The binder in this story covers a broad, largely hydrophobic face of a TnsA endonuclease N-terminal domain-containing protein from Bacillaceae. That face offers the exposed edge of a beta strand, along with a neighbouring helix and the loops around it. The binder, a 66-residue miniprotein, lays its first strand along that edge and its helix across the adjoining surface.

Target sequence: MAKRNRGTTKKKIEKWTLEGRGQGVGEDYKPWLTIQDVPSEGITPRHKGWKTGRIHHLMSQLELHYLYELEWSQAVIDIREQYPLLPLERTIEIAESLGIKHPNDPKTQEPIVMTTDFMIQQSPPAMISYLQGK

Starting binder: MSEYFKAMFPWAEDDAGEISDLDRLAVLAFIEFIRSKSDPGSRIRAAVERNPETGTLDVLVQRERQ

A model of the two together, with the target as the first chain:
């Protein structure tokens, strides 16, 4: 192997970013993780979304159930599964400022890119009155 | 003029009923992510709730542009 484990992690982030993962909106969005990228203990369904016009990669049946609810909501404008919180250095900085341990790969102890199950763009929700201002 | 973004995160720990350190990190990371892509004059508001139907921690962020 030409590079150390740390270099491999940075190289993977660079490769996946160049492939367009975590980028785009609507039909053009490409998730950071696909069902082929992660080991799974359960069924990992794929579903063609009618709002987005693309195949969504879901990591569980619960995620599929929720995707169906999002598809039926007129408030939902875009649905982006497996959305990455980049750059990685920023989540590390936030973790340090809070005094907590950033998620790491258990084998290499290298920090991993955090992802959301879904990032959803939507019109105003009924719950807006409970938002905390900042 | 307002945009709304929602992030759904898996449960970060096995502890039930409590906001974990990883949950706090996930919340702040998402809010900071939205802020970093926002114009300096934008106002950001956020709310956090656990969603038992999906098993996720939901972060709702409102962004108001000038």
């Amino acid at each position: 192997m030409a590079k150390r484990n740390r270099g491999t992690t940075k190289k993977k982030i660079e490769k996946w970013t160049l492939e367009g993962r975590g980028q785009g909106v609507g039909e053009d969005y490409k998730p950071w993780l696909t069902i082929q990228d992660v080991p799974s203990e359960g069924i990992t369904p794929r579903h063609k979304g009618w709002k987005t016009g693309r195949i969504h990669h879901l990591m569980s049946q619960l995620e599929l159930h929720y995707l169906y609810e999002l598809e039926w909501s007129q408030a939902v404008i875009d649905i982006r599964e497996q959305y990455p919180l980049l750059p990685l250095e920023r989540t590390i900085e936030i973790a340090e400022s809070l005094g907590i341990k950033h998620p790491n790969d258990p084998k290499t102890q290298e920090p991993i890119v955090m992802t959301t199950d879904f990032m959803i763009q939507q019109s105003p929700p009924a719950m807006i009155s409970y938002l905390q201002g900042k | 003029m307002s945009e709304y973004f929602k992030a759904m995160f898996p449960w970060a720990e096995d502890d039930a009923g409590e906001i974990s350190d990883l949950d706090r990190l996930a919340v702040l990371a998402f809010i900071e992510f939205i802020r970093s892509k926002s114009d300096p004059g934008s106002r950001i508001r956020a709310a956090v709730e656990r969603n038992p139907e999906t098993g996720t921690l939901d972060v709702l962020v409102q962004r108001e542009r000038q």

All the structures and outcomes here are a model's predictions, plausible but untested by experiment.

At the start, the binder's first strand pairs with target residues D117 to Q122, while its helix reaches target Y83, R90, I94 and I100. Every target residue discussed is numbered 66 or higher, and every binder residue lower. Each design alters the current lead, initially the starting binder, and is compared with it.

## Design 1: positions 4 and 34

With Y4->W and I34->M, predicted affinity is essentially unchanged. Tryptophan keeps the backbone hydrogen bond to target Q122 and the contacts along the S123 to P125 loop, and its larger ring also reaches L131. Position 34, in the helix, only grazes M119 either way. The extra bulk brings no evident benefit, so the starting binder stays.

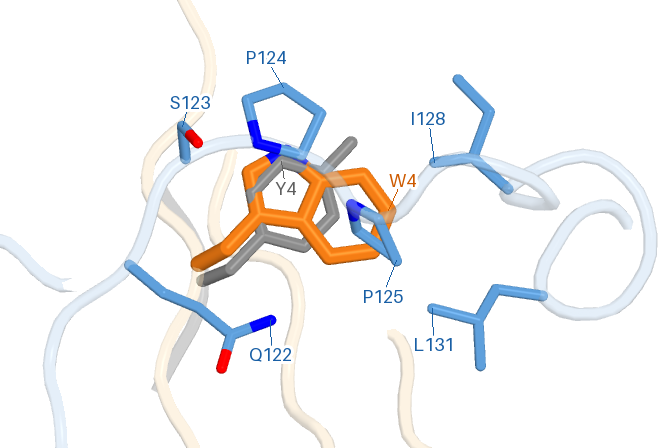
Y4->W beside target Q122, P124, P125 and L131, with the old side chain in gray, the new one in orange and target residues in blue. These views use one predicted model apiece and draw its polar contacts as dashes; the discussion ignores those that don't recur across predictions.

## Design 2: positions 29 and 49

A29->Q and E49->A make the modelled interaction weaker, and the model can no longer place the binder reliably. A29 sat on the helix just within reach of target L85, T91 and I94, whereas E49 had no lasting contact. A longer, polar side chain may fit poorly there, but that is a guess. Both changes are dropped.

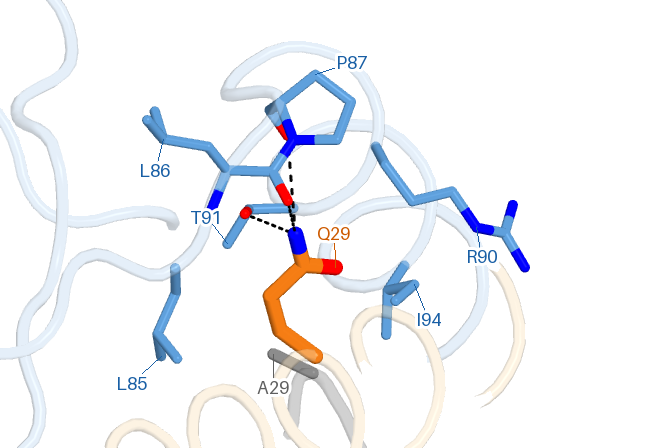
A29->Q near target L85, T91 and I94.

## Design 3: positions 33 and 46

The modelled interface improves with F33->Q and A46->D. On the helix, F33 simply rested against target Y83. Glutamine hydrogen bonds to Y83 and to the backbone of P84 and L86, and also touches L85, as A29 and F30 now do. On the second strand, D46 loses alanine's backbone bond to Q132. The closer fit around L85 may outweigh that loss. This becomes the current lead.

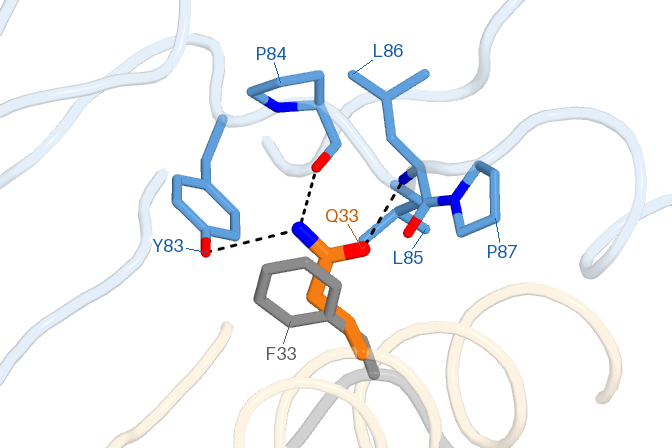
F33->Q beside target Y83, P84, L85 and L86.

## Design 4: positions 9, 11 and 28

Next come F9->I, W11->I and L28->A, and predicted affinity increases. Yet I9 is in looser contact with target T116 than phenylalanine was, A28 largely withdraws from I94 and L98, and loop position 11 makes no stable contact before or after. The contacts do not explain the gain. All three changes carry forward.

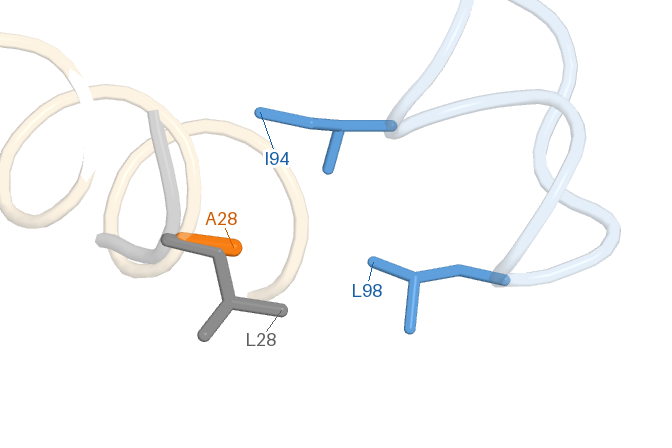
L28->A opposite target I94 and L98.

## Design 5: positions 8 and 54

For M8->I and T54->R, the predicted effect is positive. I8 keeps methionine's hydrophobic contacts with target Y66, F118 and I120, and adds a backbone hydrogen bond to D117. Isoleucine's preference for beta strands may help the pairing. In its loop, R54 still lies against Y66, though without threonine's backbone bond. Binder K6 also gains a hydrogen bond to Q122. The pair joins the current lead.

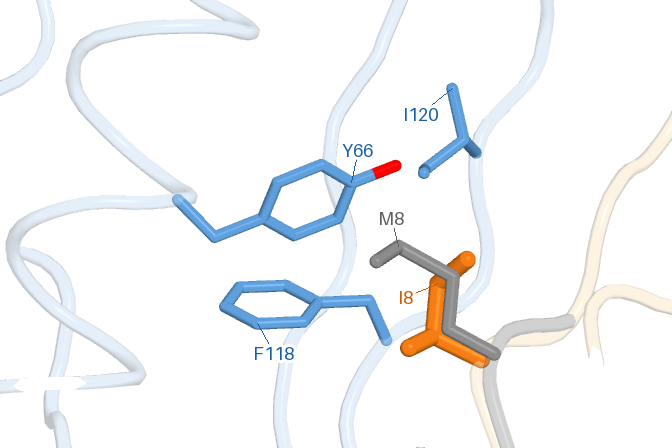
M8->I among target Y66, F118 and I120.

## Design 6: positions 5 and 64

After F5->A and E64->Q, predicted affinity is much lower. F5 covered target M119 and Q121 from the first strand, and alanine's methyl group hardly reaches that surface. Position 64 stays clear of the target, so the missing ring is the likelier cause. The current lead stands.

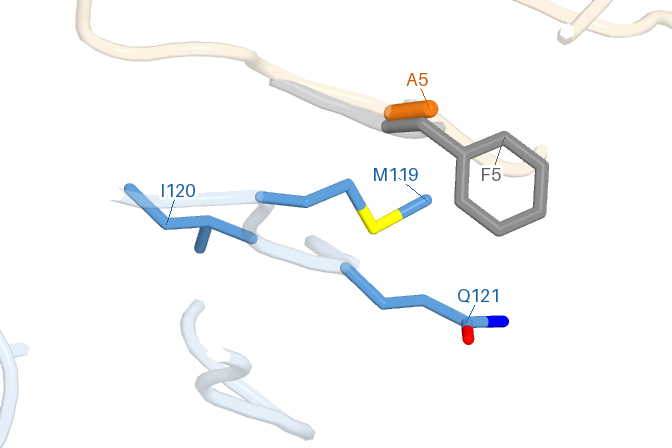
F5->A facing target M119, I120 and Q121.

## Design 7: positions 6 and 46

K6->F with D46->K makes the modelled interface deteriorate sharply. F6 keeps the strand pairing with target I120 and reaches M127, but cannot form lysine's hydrogen bond to Q122. K46 only brushes L131. Binder Y4 also loses touch with P125, so the ring may disturb this end of the strand, although the charge reversal at 46 could matter too. Neither is kept.

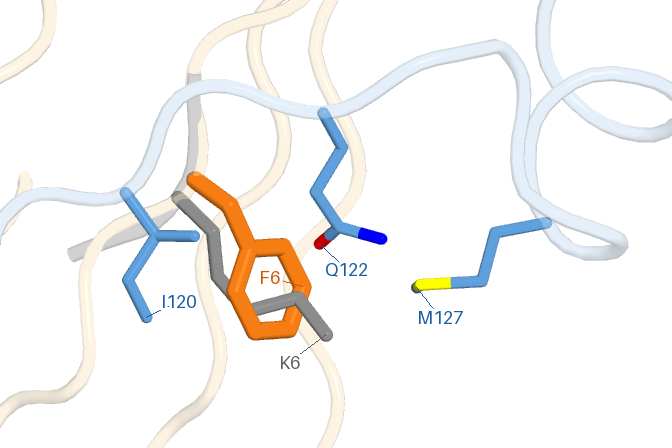
K6->F near target I120, Q122 and M127.

## Design 8: positions 22, 25 and 48

Combining L22->V, L25->K and V48->R gives a far weaker modelled interaction. L25 nestled among target I94, A95, I100, H102 and M114. Lysine bonds to the backbone of K101 but loses I94 and H102, and burying a charge among greasy side chains is usually costly. The shorter V22 gives up P103, while R48 finds no partner. The design is set aside.

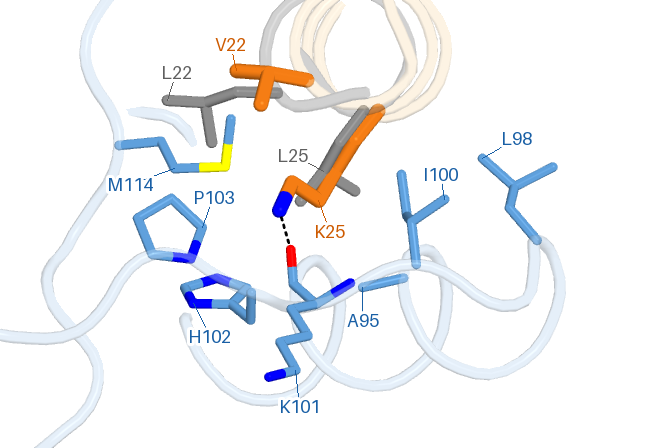
L25->K and L22->V beside target A95, I100, K101, P103 and M114.

## Design 9: positions 28 and 47

Predicted affinity decreases with A28->W and A47->Y. Tryptophan restores contact from the helix to target L98, but Y47 loses even alanine's faint touch on L131. The bond from binder K6 to Q122 disappears too. These large rings may be hard to accommodate, and both alanines stay.

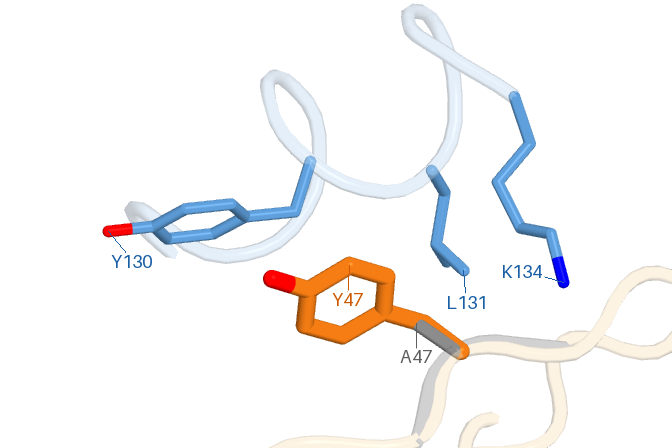
A47->Y near target Y130, L131 and K134.

## Design 10: positions 9, 25, 32 and 60

The predicted effect of I9->Y, L25->Y, E32->D and L60->H is strongly negative. Y9 adds a hydrogen bond to target T116, and Y25 bonds to T91 and H102 but leaves I94 and I100. D32 preserves the salt bridge to R90, and H60 adds contact with Y130. Meanwhile binder I8 loses its hold on D117 and some contact with F118. The new polar bonds seem a poor trade for hydrophobic fit and strand pairing, and none of the changes is retained.

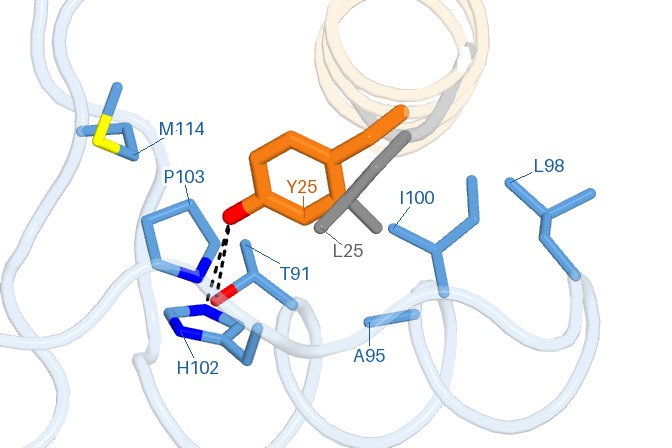
L25->Y among target T91, A95, I100, H102 and M114.

## Design 11: positions 4, 24 and 30

With Y4->L, R24->P and F30->Y, predicted affinity drops steeply. L4 touches target M127 but abandons P124 and P125, whose rings suit an aromatic partner. P24 pulls back from I100, and proline lacks the backbone NH that normally holds a helix together. Y30 keeps phenylalanine's contacts with Y83, L85 and M119, which makes the other two changes the likelier causes. The current lead is unchanged.

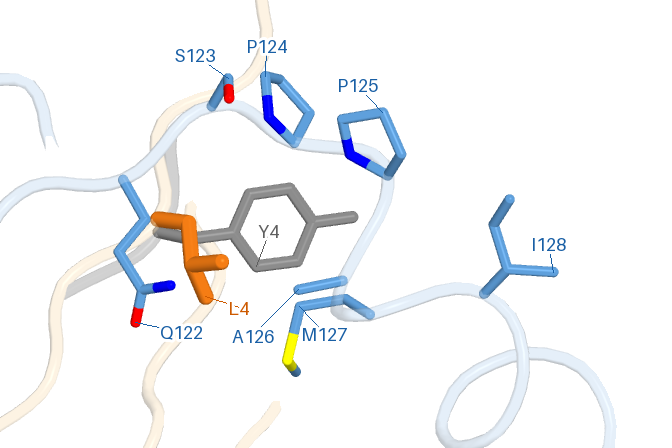
Y4->L beside target Q122, P124, P125 and M127.

## Design 12: positions 6, 21, 33 and 48

K6->L, D21->N, Q33->S and V48->I together make the modelled interaction stronger. L6 stays paired with hydrophobic target I120 but drops the Q122 bond. N21 meets I100 as aspartate did, now without a charge. S33 gives up glutamine's hydrogen bonds and touches just L85, and I48 remains off the interface. Binder I8 also loses its backbone bonds to D117 and F118, while L60 gains contact with Q122.

With so many bonds lost, the contacts offer no clear explanation, though having less charge beside hydrophobic residues may help. This is the new current lead.

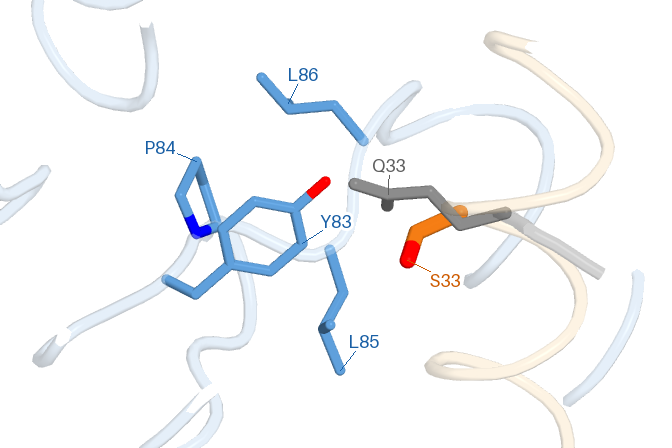
Q33->S facing target Y83, P84, L85 and L86.

## Design 13: positions 21 and 33

Applying N21->D and S33->Q leaves predicted affinity lower. D21 still touches target I100, Q33 recovers its bonds to Y83, P84 and L86, and I8 pairs with D117 and F118 again. However, binder R54 loses a salt bridge to E69, T56 leaves Y66, and L60 leaves Q122. The binder seems to trade one set of contacts for a less favorable one. N21 and S33 stay, though their individual contributions are unknown.

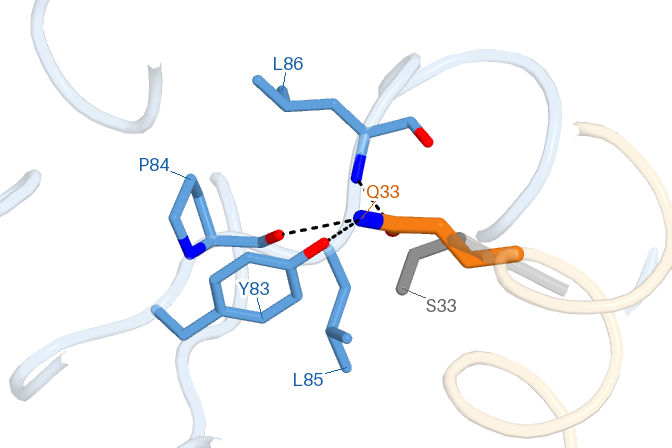
S33->Q beside target Y83, P84, L85 and L86.

## Design 14: positions 25 and 64

The modelled interface deteriorates markedly with L25->I and E64->T. Isoleucine keeps target A95, I100 and M114 but misses I94, and binder S33, T56 and L60 lose contacts as well. Position 64 still has no partner. Isoleucine is as hydrophobic as leucine but branches nearer the backbone, so shape appears to matter here. Both changes are discarded.

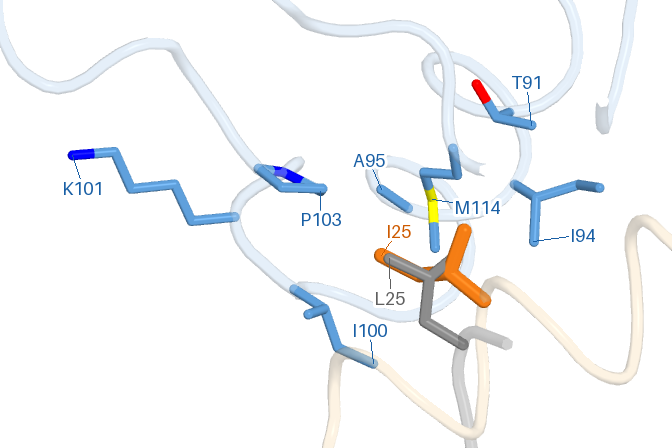
L25->I among target I94, A95, I100 and M114.

## Design 15: positions 25, 26 and 33

For L25->I, A26->M and S33->Q, the predicted effect is negative. I25 again misses target I94. M26 reaches from the helix to L85, M114 and T116, and Q33 bonds to Y83, P84 and L86. These additions apparently fail to offset the losses, which include binder R54's bridge to E69 and T56's contact with Y66. The current lead holds.

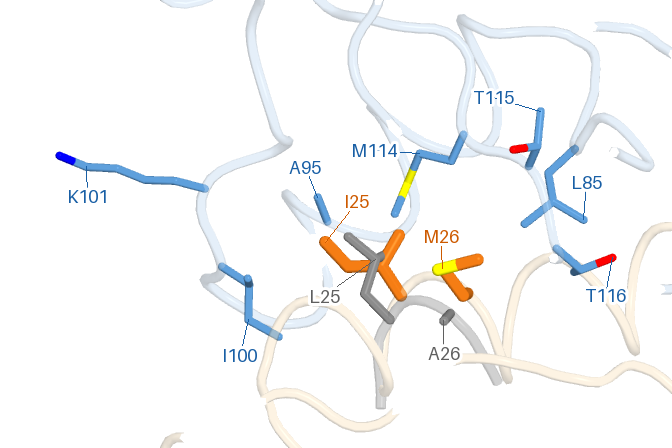
L25->I and A26->M near target L85, A95, I100, M114 and T116.

## Design 16: positions 2 and 48

S2->T and I48->V leave the modelled interaction about as strong as before. Neither strand position makes lasting contact with the target, which suggests that V48->I contributed little in design 12. The current lead keeps S2 and I48.

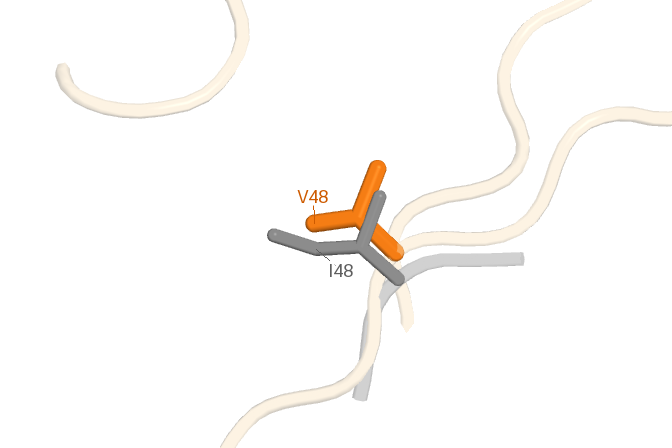
I48->V, with no target residue close enough to be drawn.

## Design 17: positions 5, 21 and 25

Predicted affinity is far lower with F5->R, N21->D and L25->I, and no dependable binding arrangement emerges. In the current lead, F5 covers target M119, N21 touches I100, and L25 sits between I94 and M114. Adding charges at the first two sites while reshaping the third plausibly disrupts strand and helix contacts at once. Nothing carries forward.

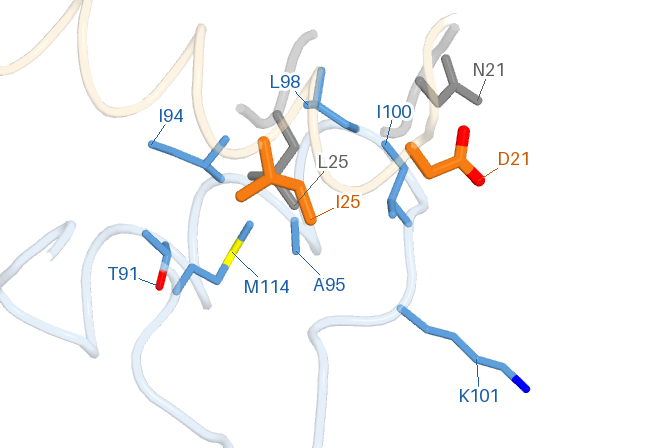
L25->I and N21->D near target I94, A95, I100 and M114.

## Design 18: positions 51 and 56

N51->L and T56->S greatly weaken the modelled interaction, leaving the binder's placement uncertain. T56, on the third strand, lay against target Y66, and serine lacks its methyl group. N51 had no stable target contact but may support the loop carrying R54. The cause remains unclear, and both changes are dropped.

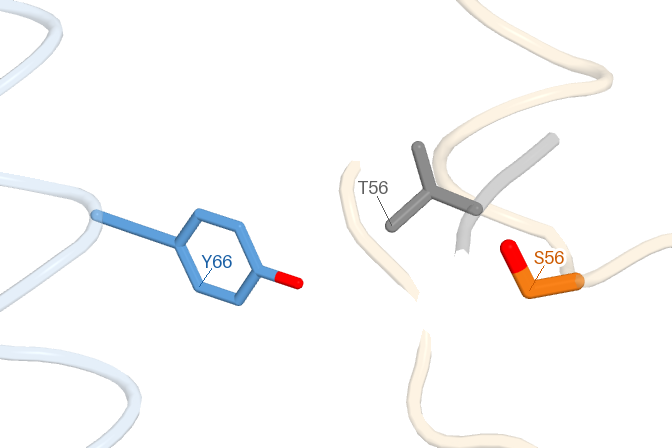
T56->S next to target Y66.

## Design 19: positions 21, 32 and 60

With N21->D, E32->D and L60->N, predicted affinity decreases. D21 still meets target I100, and the shorter D32 keeps the salt bridge to R90 with less side-chain contact. On the third strand, polar N60 loses leucine's contact with P125 and only skims Q122. Lost hydrophobic contact and the added charge beside I100 may both contribute. The current lead remains.

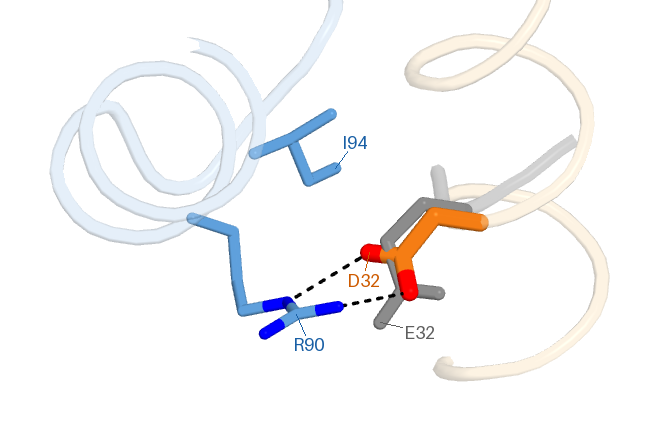
E32->D beside target R90 and I94.

## The final design

Design 12 is the best overall, with a confidently modelled interface and much higher predicted affinity than the starting binder. It carries K6->L, M8->I, F9->I, W11->I, D21->N, L28->A, F33->S, A46->D, V48->I and T54->R.

Final binder: MSEYFLAIIPIAEDDAGEISNLDRLAVAAFIESIRSKSDPGSRIRDAIERNPERGTLDVLVQRERQ

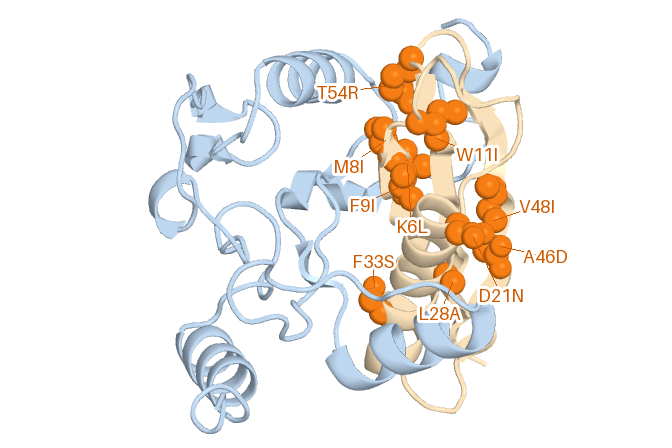
The final complex, with the target in pale blue, the binder in pale orange and side chains that differ from the start as orange spheres.

## What this target wants

Along the target's strand edge, the predictions favor backbone pairing from binder positions 4 and 6 to Q122 and I120, backed by hydrophobic side chains. That means tyrosine or tryptophan at 4 against P124 and P125, phenylalanine at 5 over M119, and aliphatic residues at 6 and 8 against I120.

On the binder's helix, they favor leucine at 25, reaching target I94, A95, I100 and M114, with F30 over L85 and M119 and an acidic residue at 32 facing R90. Neutral asparagine at 21 and small residues at 28, 29 and 33 complete the best combination. At the edges, binder K37 bonds to Y83, R54 bridges to E69, T56 rests against Y66, and L60 covers P125.

The predictions argue against replacing F5 or L25, introducing charge beside hydrophobic patches, putting proline in the helix, and adding bulk or hydrogen bonds at the expense of the existing fit. Because every design combines changes, these are patterns across designs, and the effect of any single change is less certain.